The starting design is a nanobody (VHH) that sits against a helical face of the Rus Holliday junction resolvase, with CDR2 along one helix and CDR3 reaching toward a neighbouring loop and a second helix. All structures and binding effects described here are computed, not observed.

Target sequence: MISISVPLPAKELSPNARVHWRVKARATKSARENAFAAAIVHGKPMWKAASVLCVFTFKDKRSRDRDNLLSSLKAVFDGLADAGVVANDSALTYKPVEITAPDKANPRVVIYIEETK

Starting nanobody: QVQLQESGGGLVQAGGSLRLSCKASGILLRFLATTWYRQAPGKERELVALIFSSGNTRTVDSVKGRFTISRDNVQNTVYLEMNNLKPEDTAVYYCNALAPRGREEYWGQGTQVTVSS

The predicted pose of the binder on its target:
């Protein structure tokens, strides 16, 4: 099992965001690079199949659309593939997203990745 | 044939500075993620700093503000500028280059950095 911590996805990465392509491209690159940096310390298992559990911690208790949360992490999953955790992001099976109690000091996403057989 | 050659290590007093070089041949670092790792005696190898092909960088908290990673694309060389060195920075420093999706990975032989109190 591997776990990584990344910042909450930028608003531009929401599937509902209406932004110029350059703004979205910059946010995508940043999220992908952050995920790569968090992952490369765990080795290069190149798993052909893996499950992910994404645990969100927000600053507040506002209601969130769980489907949109997972979609906003596409670049993060690409970063896992870049780092060699999985062969590609199509190797991932997604568990239901979890949301914790708020933490104003440390909003984040923790992603748990485990090889599936 | 791809080679990474580290240089610039040595003995320095605490508070001093060194600049490490990682010169590549047979591959262009501008297209790779290049990482400095270090390994102290009896400890596991740890990431210190990373530069992406984009030029964006990451450093670990323990060396933030003291170490700077950079790349010279003309010389095909990645540098680690180490300032305000401490005895705990004593280690063998290794250069690593990683192609996207982890398909190709290269290591240098390492250069010793020794910081005396």
């Amino acid at each position: 099992m591997i776990s990584i911590s990344v910042p909450l996805p930028a608003k531009e990465l929401s599937p509902n965001a209406r932004v110029h392509w350059r703004v979205k491209a910059r946010a995508t690159k940043s999220a992908r690079e952050n995920a790569f940096a968090a992952a490369i310390v765990h080795g290069k298992p190149m798993w052909k199949a893996a499950s992910v559990l994404c645990v969100f911690t927000f600053k507040d208790k506002r209601s969130r659309d769980r489907d949109n949360l997972l979609s906003s992490l596409k670049a993060v999953f690409d970063g896992l593939a870049d780092a060699g955790v999985v062969a590609n992001d199509s190797a991932l099976t997604y568990k239901p997203v979890e949301i914790t109690a708020p933490d104003k000091a440390n909003p984040r996403v923790v992603i748990y990745i485990e090889e599936t057989k | 044939q791809v080679q990474l050659q580290e240089s610039g290590g040595g003995l320095v007093q605490a508070g001093g500075s060194l600049r490490l070089s990682c010169k590549a041949s047979g591959i262009l670092l501008r297209f790779l993620a290049t990482t400095w790792y270090r390994q102290a005696p009896g400890k596991e190898r740890e990431l210190v700093a990373l530069i992406f092909s984009s030029g964006n960088t990451r450093t670990v908290d323990s060396v933030k503000g003291r170490f700077t990673i950079s790349r010279d694309n003309v010389q095909n060389t990645v540098y680690l500028e180490m300032n305000n060195l401490k005895p705990e920075d004593t280690a063998v420093y290794y250069c690593n280059a990683l192609a996207p999706r982890g398909r190709e990975e290269y290591w240098g032989q390492g250069t010793q950095v020794t910081v005396s109190s």

Numbering is sequential along each chain and follows no antibody scheme. Binder Ala33, Leu50, Phe52 and Leu98 gather around target Phe36, while framework Leu47 covers target Ile40 and Val41. In CDR2, Ser54 and Asn56 hydrogen-bond to target Glu33, and Arg58 to target Asn34. In CDR3, the Gly102 backbone bonds to target Lys44 and Asp82, and Glu105 forms a salt bridge with that lysine. Each round mutates the best binder so far, the incumbent.

In round 1, introducing F52L+N56S decreases predicted affinity. Binder Phe52 lies against target Glu33 and Phe36, and Asn56 bonds to the same glutamate. Leucine lacks the flat ring and serine has less reach, so either could loosen CDR2, although the variant cannot be placed reliably.

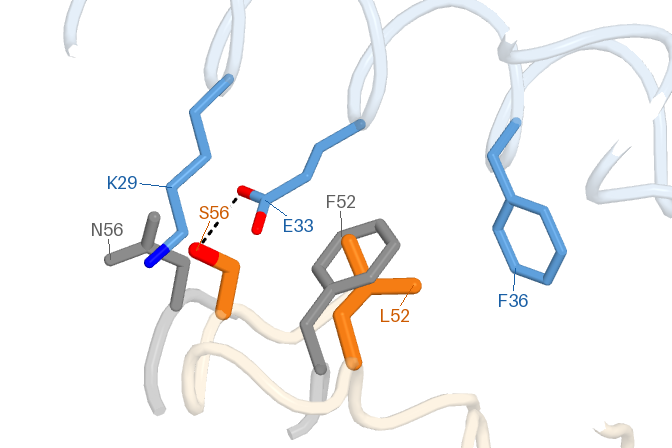
F52L+N56S near target Lys29, Glu33 and Phe36, with old side chains gray, new ones orange and target residues blue. The close-ups each come from a single predicted structure, whose polar contacts are dashed; some don't hold up in repeat predictions, and the text doesn't count them.

Round 2 tests F52L+S54K, which is flagged for a predicted loss of affinity. The ring again goes, this time with the Ser54 hydroxyl that bonds to target Glu33. Lysine could in principle pair with that glutamate, but no dependable pose emerges to support this.

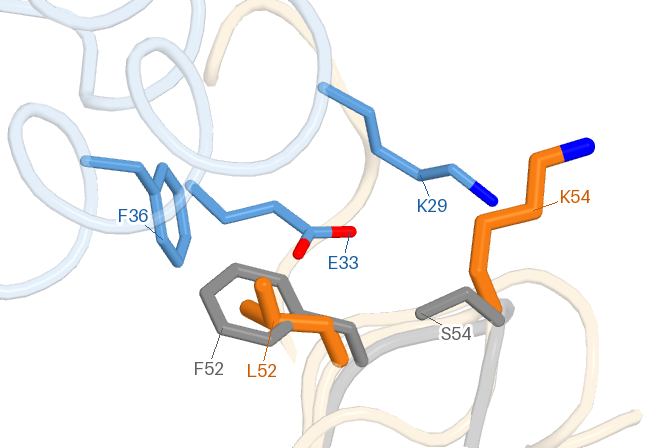
F52L+S54K beside target Lys29, Glu33 and Phe36.

In round 3, N56Y+R101E greatly weakens modelled affinity. Binder Arg101 rests on target Ala81 near the like-charged target Arg32, a repulsion that glutamate might relieve. Any such benefit may be outweighed by proximity to target Asp82, or by a bulky tyrosine replacing the hydrogen-bonding Asn56. The new contacts are uncertain.

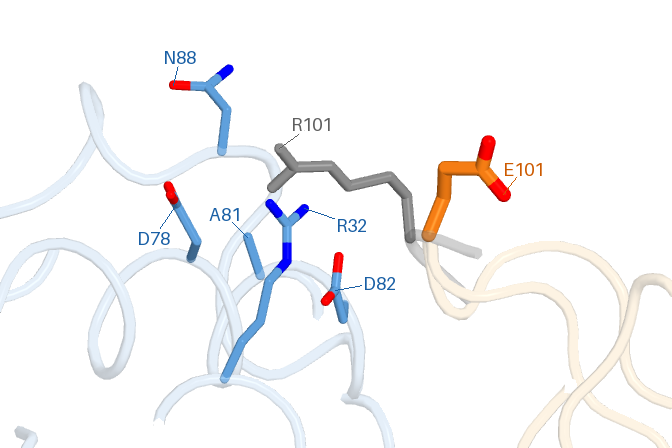
R101E overlaid on the earlier pose, with target Arg32, Asp78, Ala81 and Asp82.

Applied to the incumbent in round 4, L50Y+R101Y is predicted to disfavor binding. Binder Leu50 fits against target Phe36 and Ala37, where tyrosine may be too large, and the second mutation exchanges a flexible cation for a ring. Without a reliable pose, the cause stays open.

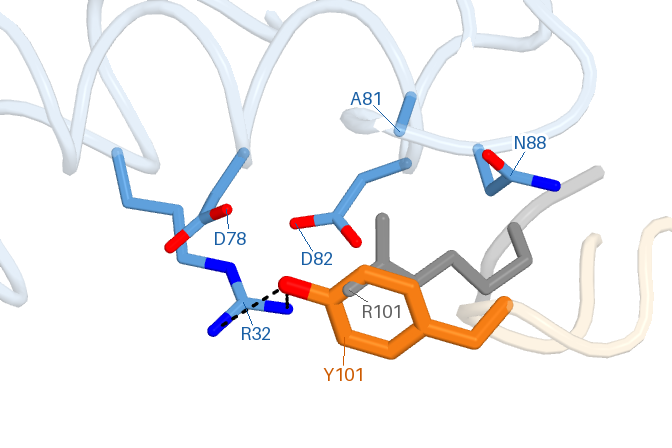
R101Y among target Arg32, Asp78, Ala81 and Asp82.

Round 5, R58N+R101K, amounts to a large downgrade in predicted binding. Lysine preserves the charge at binder position 101, whereas asparagine may be too short to replace the bond from Arg58 to target Asn34. The variant has no well-defined placement, and the starting design remains the incumbent.

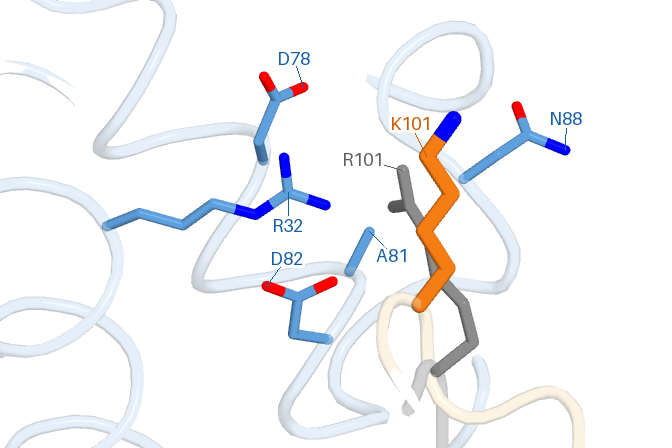
R101K with target Arg32, Asp78, Ala81 and Asp82.

In round 6, introducing L32I+L50I increases predicted affinity, and both mutations are carried forward. Binder Ile50 retains the packing on target Phe36 and Ala37 and extends it to Ile40, while binder Ser54 gains contact with target Lys29. Binder position 32 makes no consistent contact before or after. Isoleucine's branching may suit this hydrophobic stretch of helix, although an indirect contribution from CDR1 cannot be excluded.

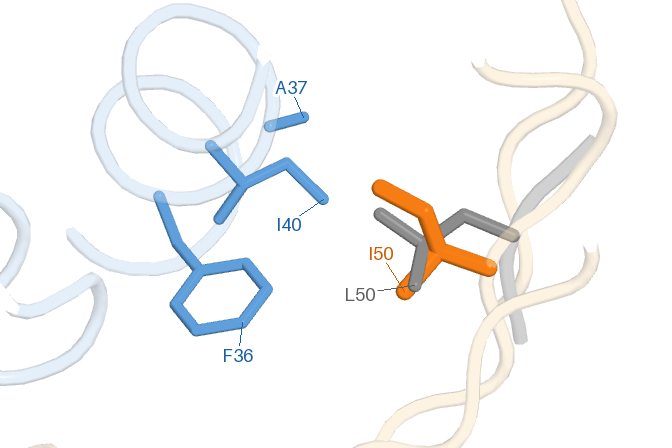
L50I against target Phe36, Ala37 and Ile40.

Round 7 tests L98R+E105D, which registers a predicted affinity loss. In the incumbent, Leu98 touches target Phe36, Lys44 and Ala83, and Glu105 pairs with that lysine. The mutations add a positive charge near the lysine while shortening its acidic partner, which this version of CDR3 may accommodate poorly. No trustworthy pose is available to check this.

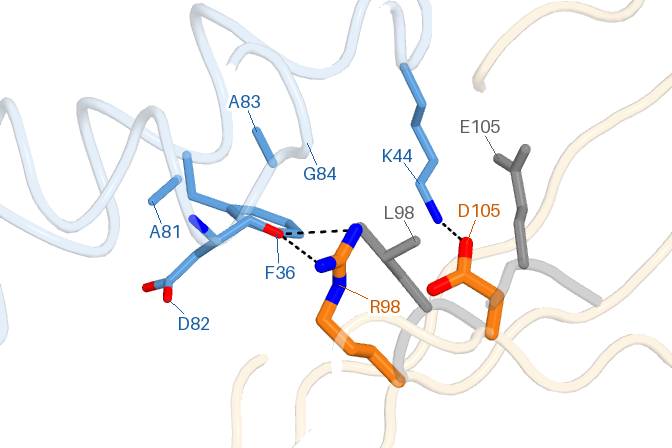
L98R+E105D near target Phe36, Lys44, Asp82 and Ala83.

In round 8, S54E+E105L sharply weakens computed affinity. Glutamate puts a negative charge where Ser54 bonds to target Glu33, and leucine cannot keep the salt bridge to target Lys44. Both are plausible electrostatic penalties, though the variant's geometry is unresolved.

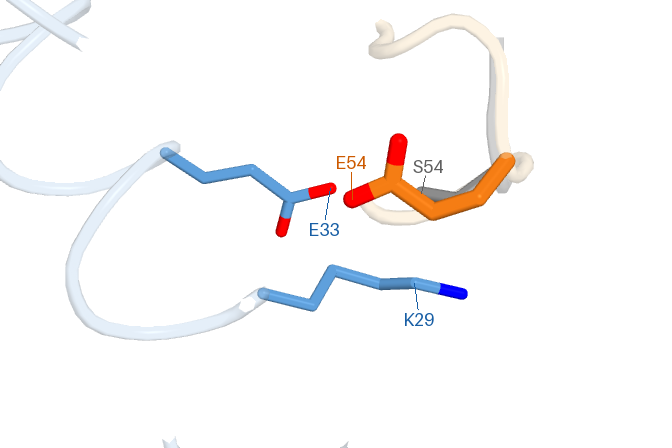
S54E superimposed on the earlier pose, beside target Lys29 and Glu33.

Applied in round 9, S54L+G102N is expected to disfavor binding strongly. Leucine offers no hydrogen bond to target Glu33. Binder Gly102 now only grazes target Met46, Ala81, Asp82 and Gly84, but a side chain there could restrict the loop's backbone. The variant cannot be confidently positioned, and the round 6 design stays.

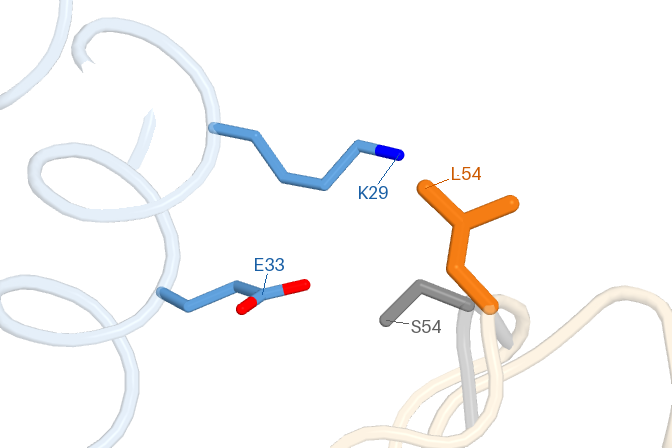
S54L overlaid on the earlier pose, with target Lys29 and Glu33.

Round 10, E104I+E105D, amounts to a large upgrade in predicted binding and gives the new incumbent. Binder Asp105 keeps the packing and salt bridge with target Lys44, while position 104 has no persistent contact in either form. The pose shifts: binder Asn96 bonds to target Lys44, and binder Arg103 meets target Met46 and bonds to the Ala81 backbone. In exchange, Ile50 leaves target Ile40, and Leu98 leaves target Phe36 and Lys44. Removing a negative charge and shortening the bridging side chain may reseat CDR3, but the two effects are not separated.

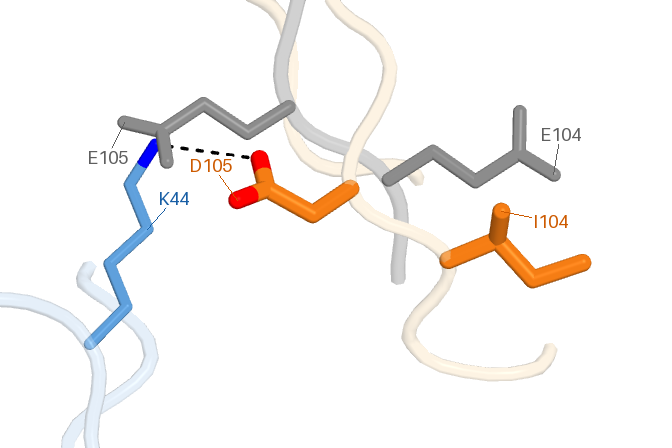
E104I+E105D with target Lys44.

In round 11, introducing L29S+L98R increases predicted affinity, and both are retained. Where Leu98 only brushed the surface, Arg98 lies against target Phe36 and Lys44 and hydrogen-bonds to the backbone of target Asp82 and Ala83. Carbonyls at a helix end suit a guanidinium group, which may offset the lysine's like charge. Binder position 29 remains without steady contact.

Elsewhere, binder Ile32 gains packing on target Phe36 and Asp82. Target Lys44 gains a bond to the Arg103 backbone but loses its bond to Asn96 and its packing with Asp105, and Arg103 releases the backbone of target Ala87. The binder now contains the pair rejected in round 7, which suggests that its value depends on the accompanying Ile104, Ser29 or both.

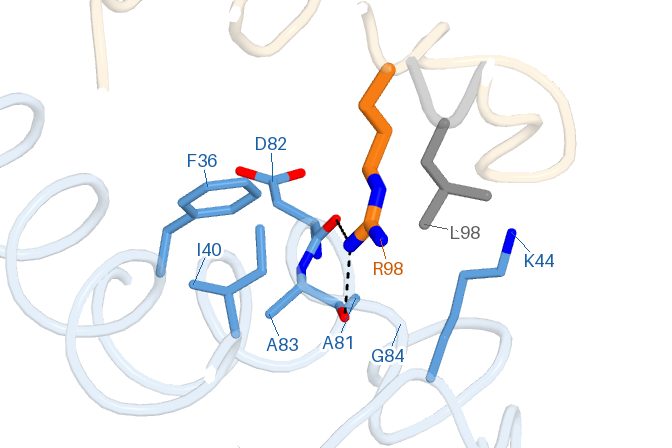
L98R among target Phe36, Lys44, Asp82 and Ala83.

Round 12 tests I50F+R103N, which is flagged for a large predicted affinity loss. Binder Phe50 still contacts target Phe36 and Ala37. Asn103 keeps the hydrogen bonds of Arg103 and adds one to the target Asp82 backbone, but no longer packs against target Ala81 and Asp82. Reduced coverage or crowding by the ring may contribute, yet the contacts hardly explain so large a change.

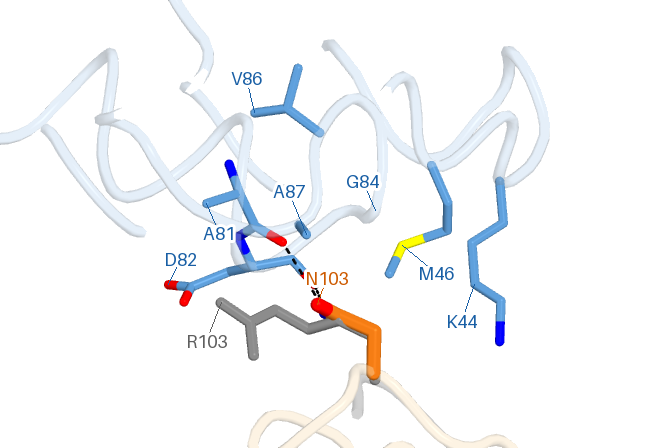
R103N near target Lys44, Met46, Ala81 and Asp82.

In round 13, F52A+G102R greatly weakens modelled affinity. Binder positions 52 and 50 both lose target Phe36, Leu47 loses target Val41, and Asn56 no longer packs against target Glu33. Arg102 finds no steady partner. A new salt bridge from Arg103 to target Asp82 apparently cannot compensate for the thinner hydrophobic cluster.

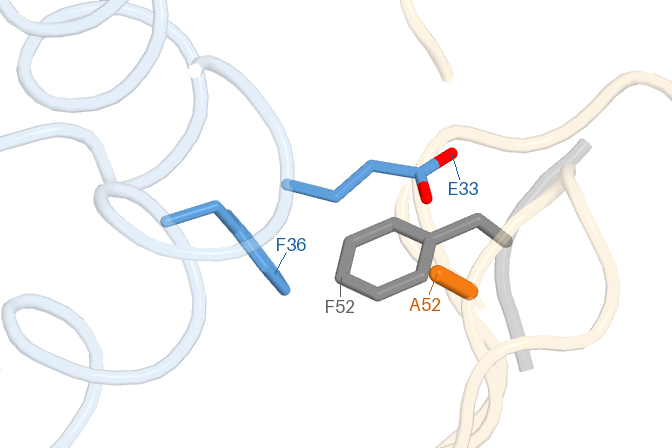
F52A beside target Glu33 and Phe36.

Applied in round 14, N56I+R58E is predicted to disfavor binding strongly. The hydrogen bonds from these positions to target Glu33 and Asn34 give way to glancing contact. Isoleucine has no polar group, and glutamate brings negative charge toward an already acidic spot, which probably accounts for part of the loss. Packing on target Val41 and Met46 also disappears, although Arg103 again pairs with target Asp82.

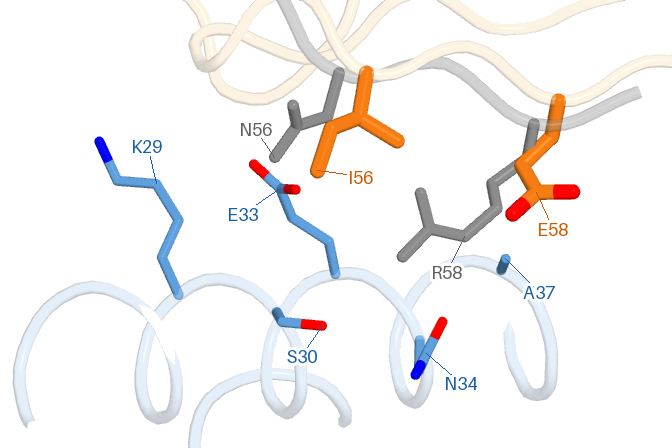
N56I+R58E along target Lys29, Ser30, Glu33, Asn34 and Ala37.

Round 15, I32L+F52Y, represents a large downgrade in expected binding. Tyr52 keeps the ring's contacts and adds a bond to the target Glu33 backbone, and Arg103 gains polar contacts with target Asp82. However, binder Leu32 and Ile50 no longer meet target Phe36, Asn56 loses its packing, and Arg98 loses its bond to target Asp82. The added polar contacts seem to be worth less than the fit they replace.

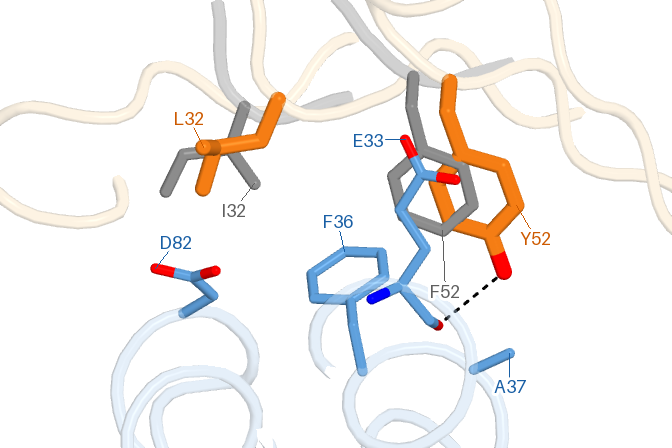
I32L+F52Y with target Glu33, Phe36, Ala37 and Asp82.

In round 16, introducing S54P+R98K markedly decreases predicted affinity. Proline removes the hydroxyl directed at target Glu33 and constrains CDR2. Lysine retains the charge of Arg98 but may not span the carbonyls of target Asp82 and Ala83. Both explanations are tentative because the variant lacks a credible pose.

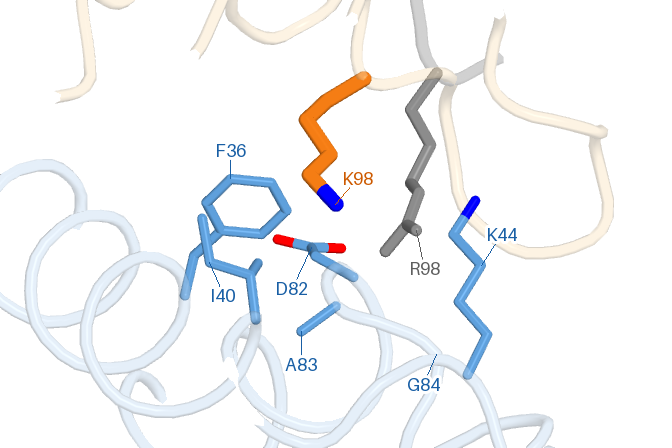
R98K near target Phe36, Lys44, Asp82 and Ala83.

Round 17 tests S54H+R98I, which registers a large predicted affinity loss. His54 preserves the serine's contacts with target Lys29 and Glu33. Ile98 rests on target Phe36 and Ile40 but cannot make the arginine's hydrogen bonds, and binder Arg103 loses its hold on target Met46 and Ala81. This points toward position 98, without clearing the histidine.

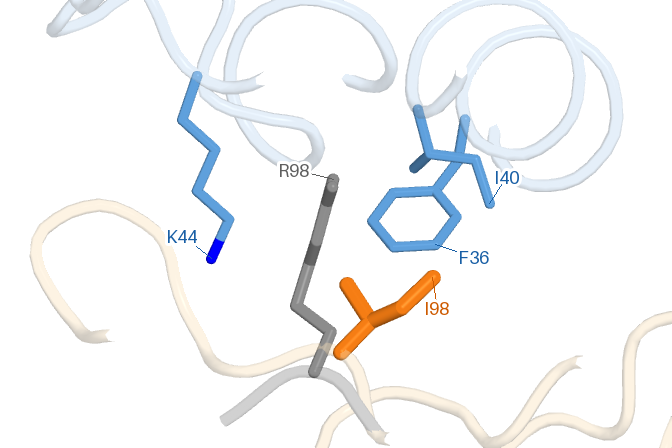
R98I with the earlier binder overlaid on the new pose, beside target Phe36, Ile40 and Lys44.

The best design is that of round 11, carrying L29S+L32I+L50I+L98R+E104I+E105D. It is predicted to bind far better than the starting design, and its interface is modelled with confidence.

Final nanobody: QVQLQESGGGLVQAGGSLRLSCKASGILSRFIATTWYRQAPGKERELVAIIFSSGNTRTVDSVKGRFTISRDNVQNTVYLEMNNLKPEDTAVYYCNARAPRGRIDYWGQGTQVTVSS

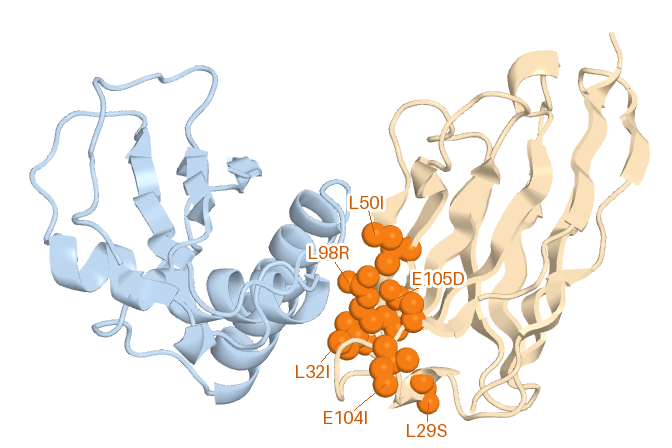
The final complex, with the target pale blue, the binder pale orange and side chains that differ from the start as orange spheres.

Because the mutations come in pairs, preferences at single positions are inferences. The predictions favor a close hydrophobic fit around target Phe36, supplied by binder Ile32, Ala33, Ile50 and Phe52, with Leu47 on target Val41. Beside it, they favor compact hydrogen-bond donors, Ser54 and Asn56, for target Glu33, and the long Arg58 for target Asn34. In CDR3, they favor arginines at 98 and 103 that both pack and bond to the backbone of target Ala81 to Ala83, and Asp105 opposite target Lys44, accompanied by Ile104.

They disfavor variants with aromatic residues at binder position 50, replacements of Phe52, acidic or nonpolar residues at the CDR2 donor positions, or lysine or isoleucine in place of Arg98. An extra hydrogen bond or salt bridge does not rescue predicted binding when packing around target Phe36 is lost.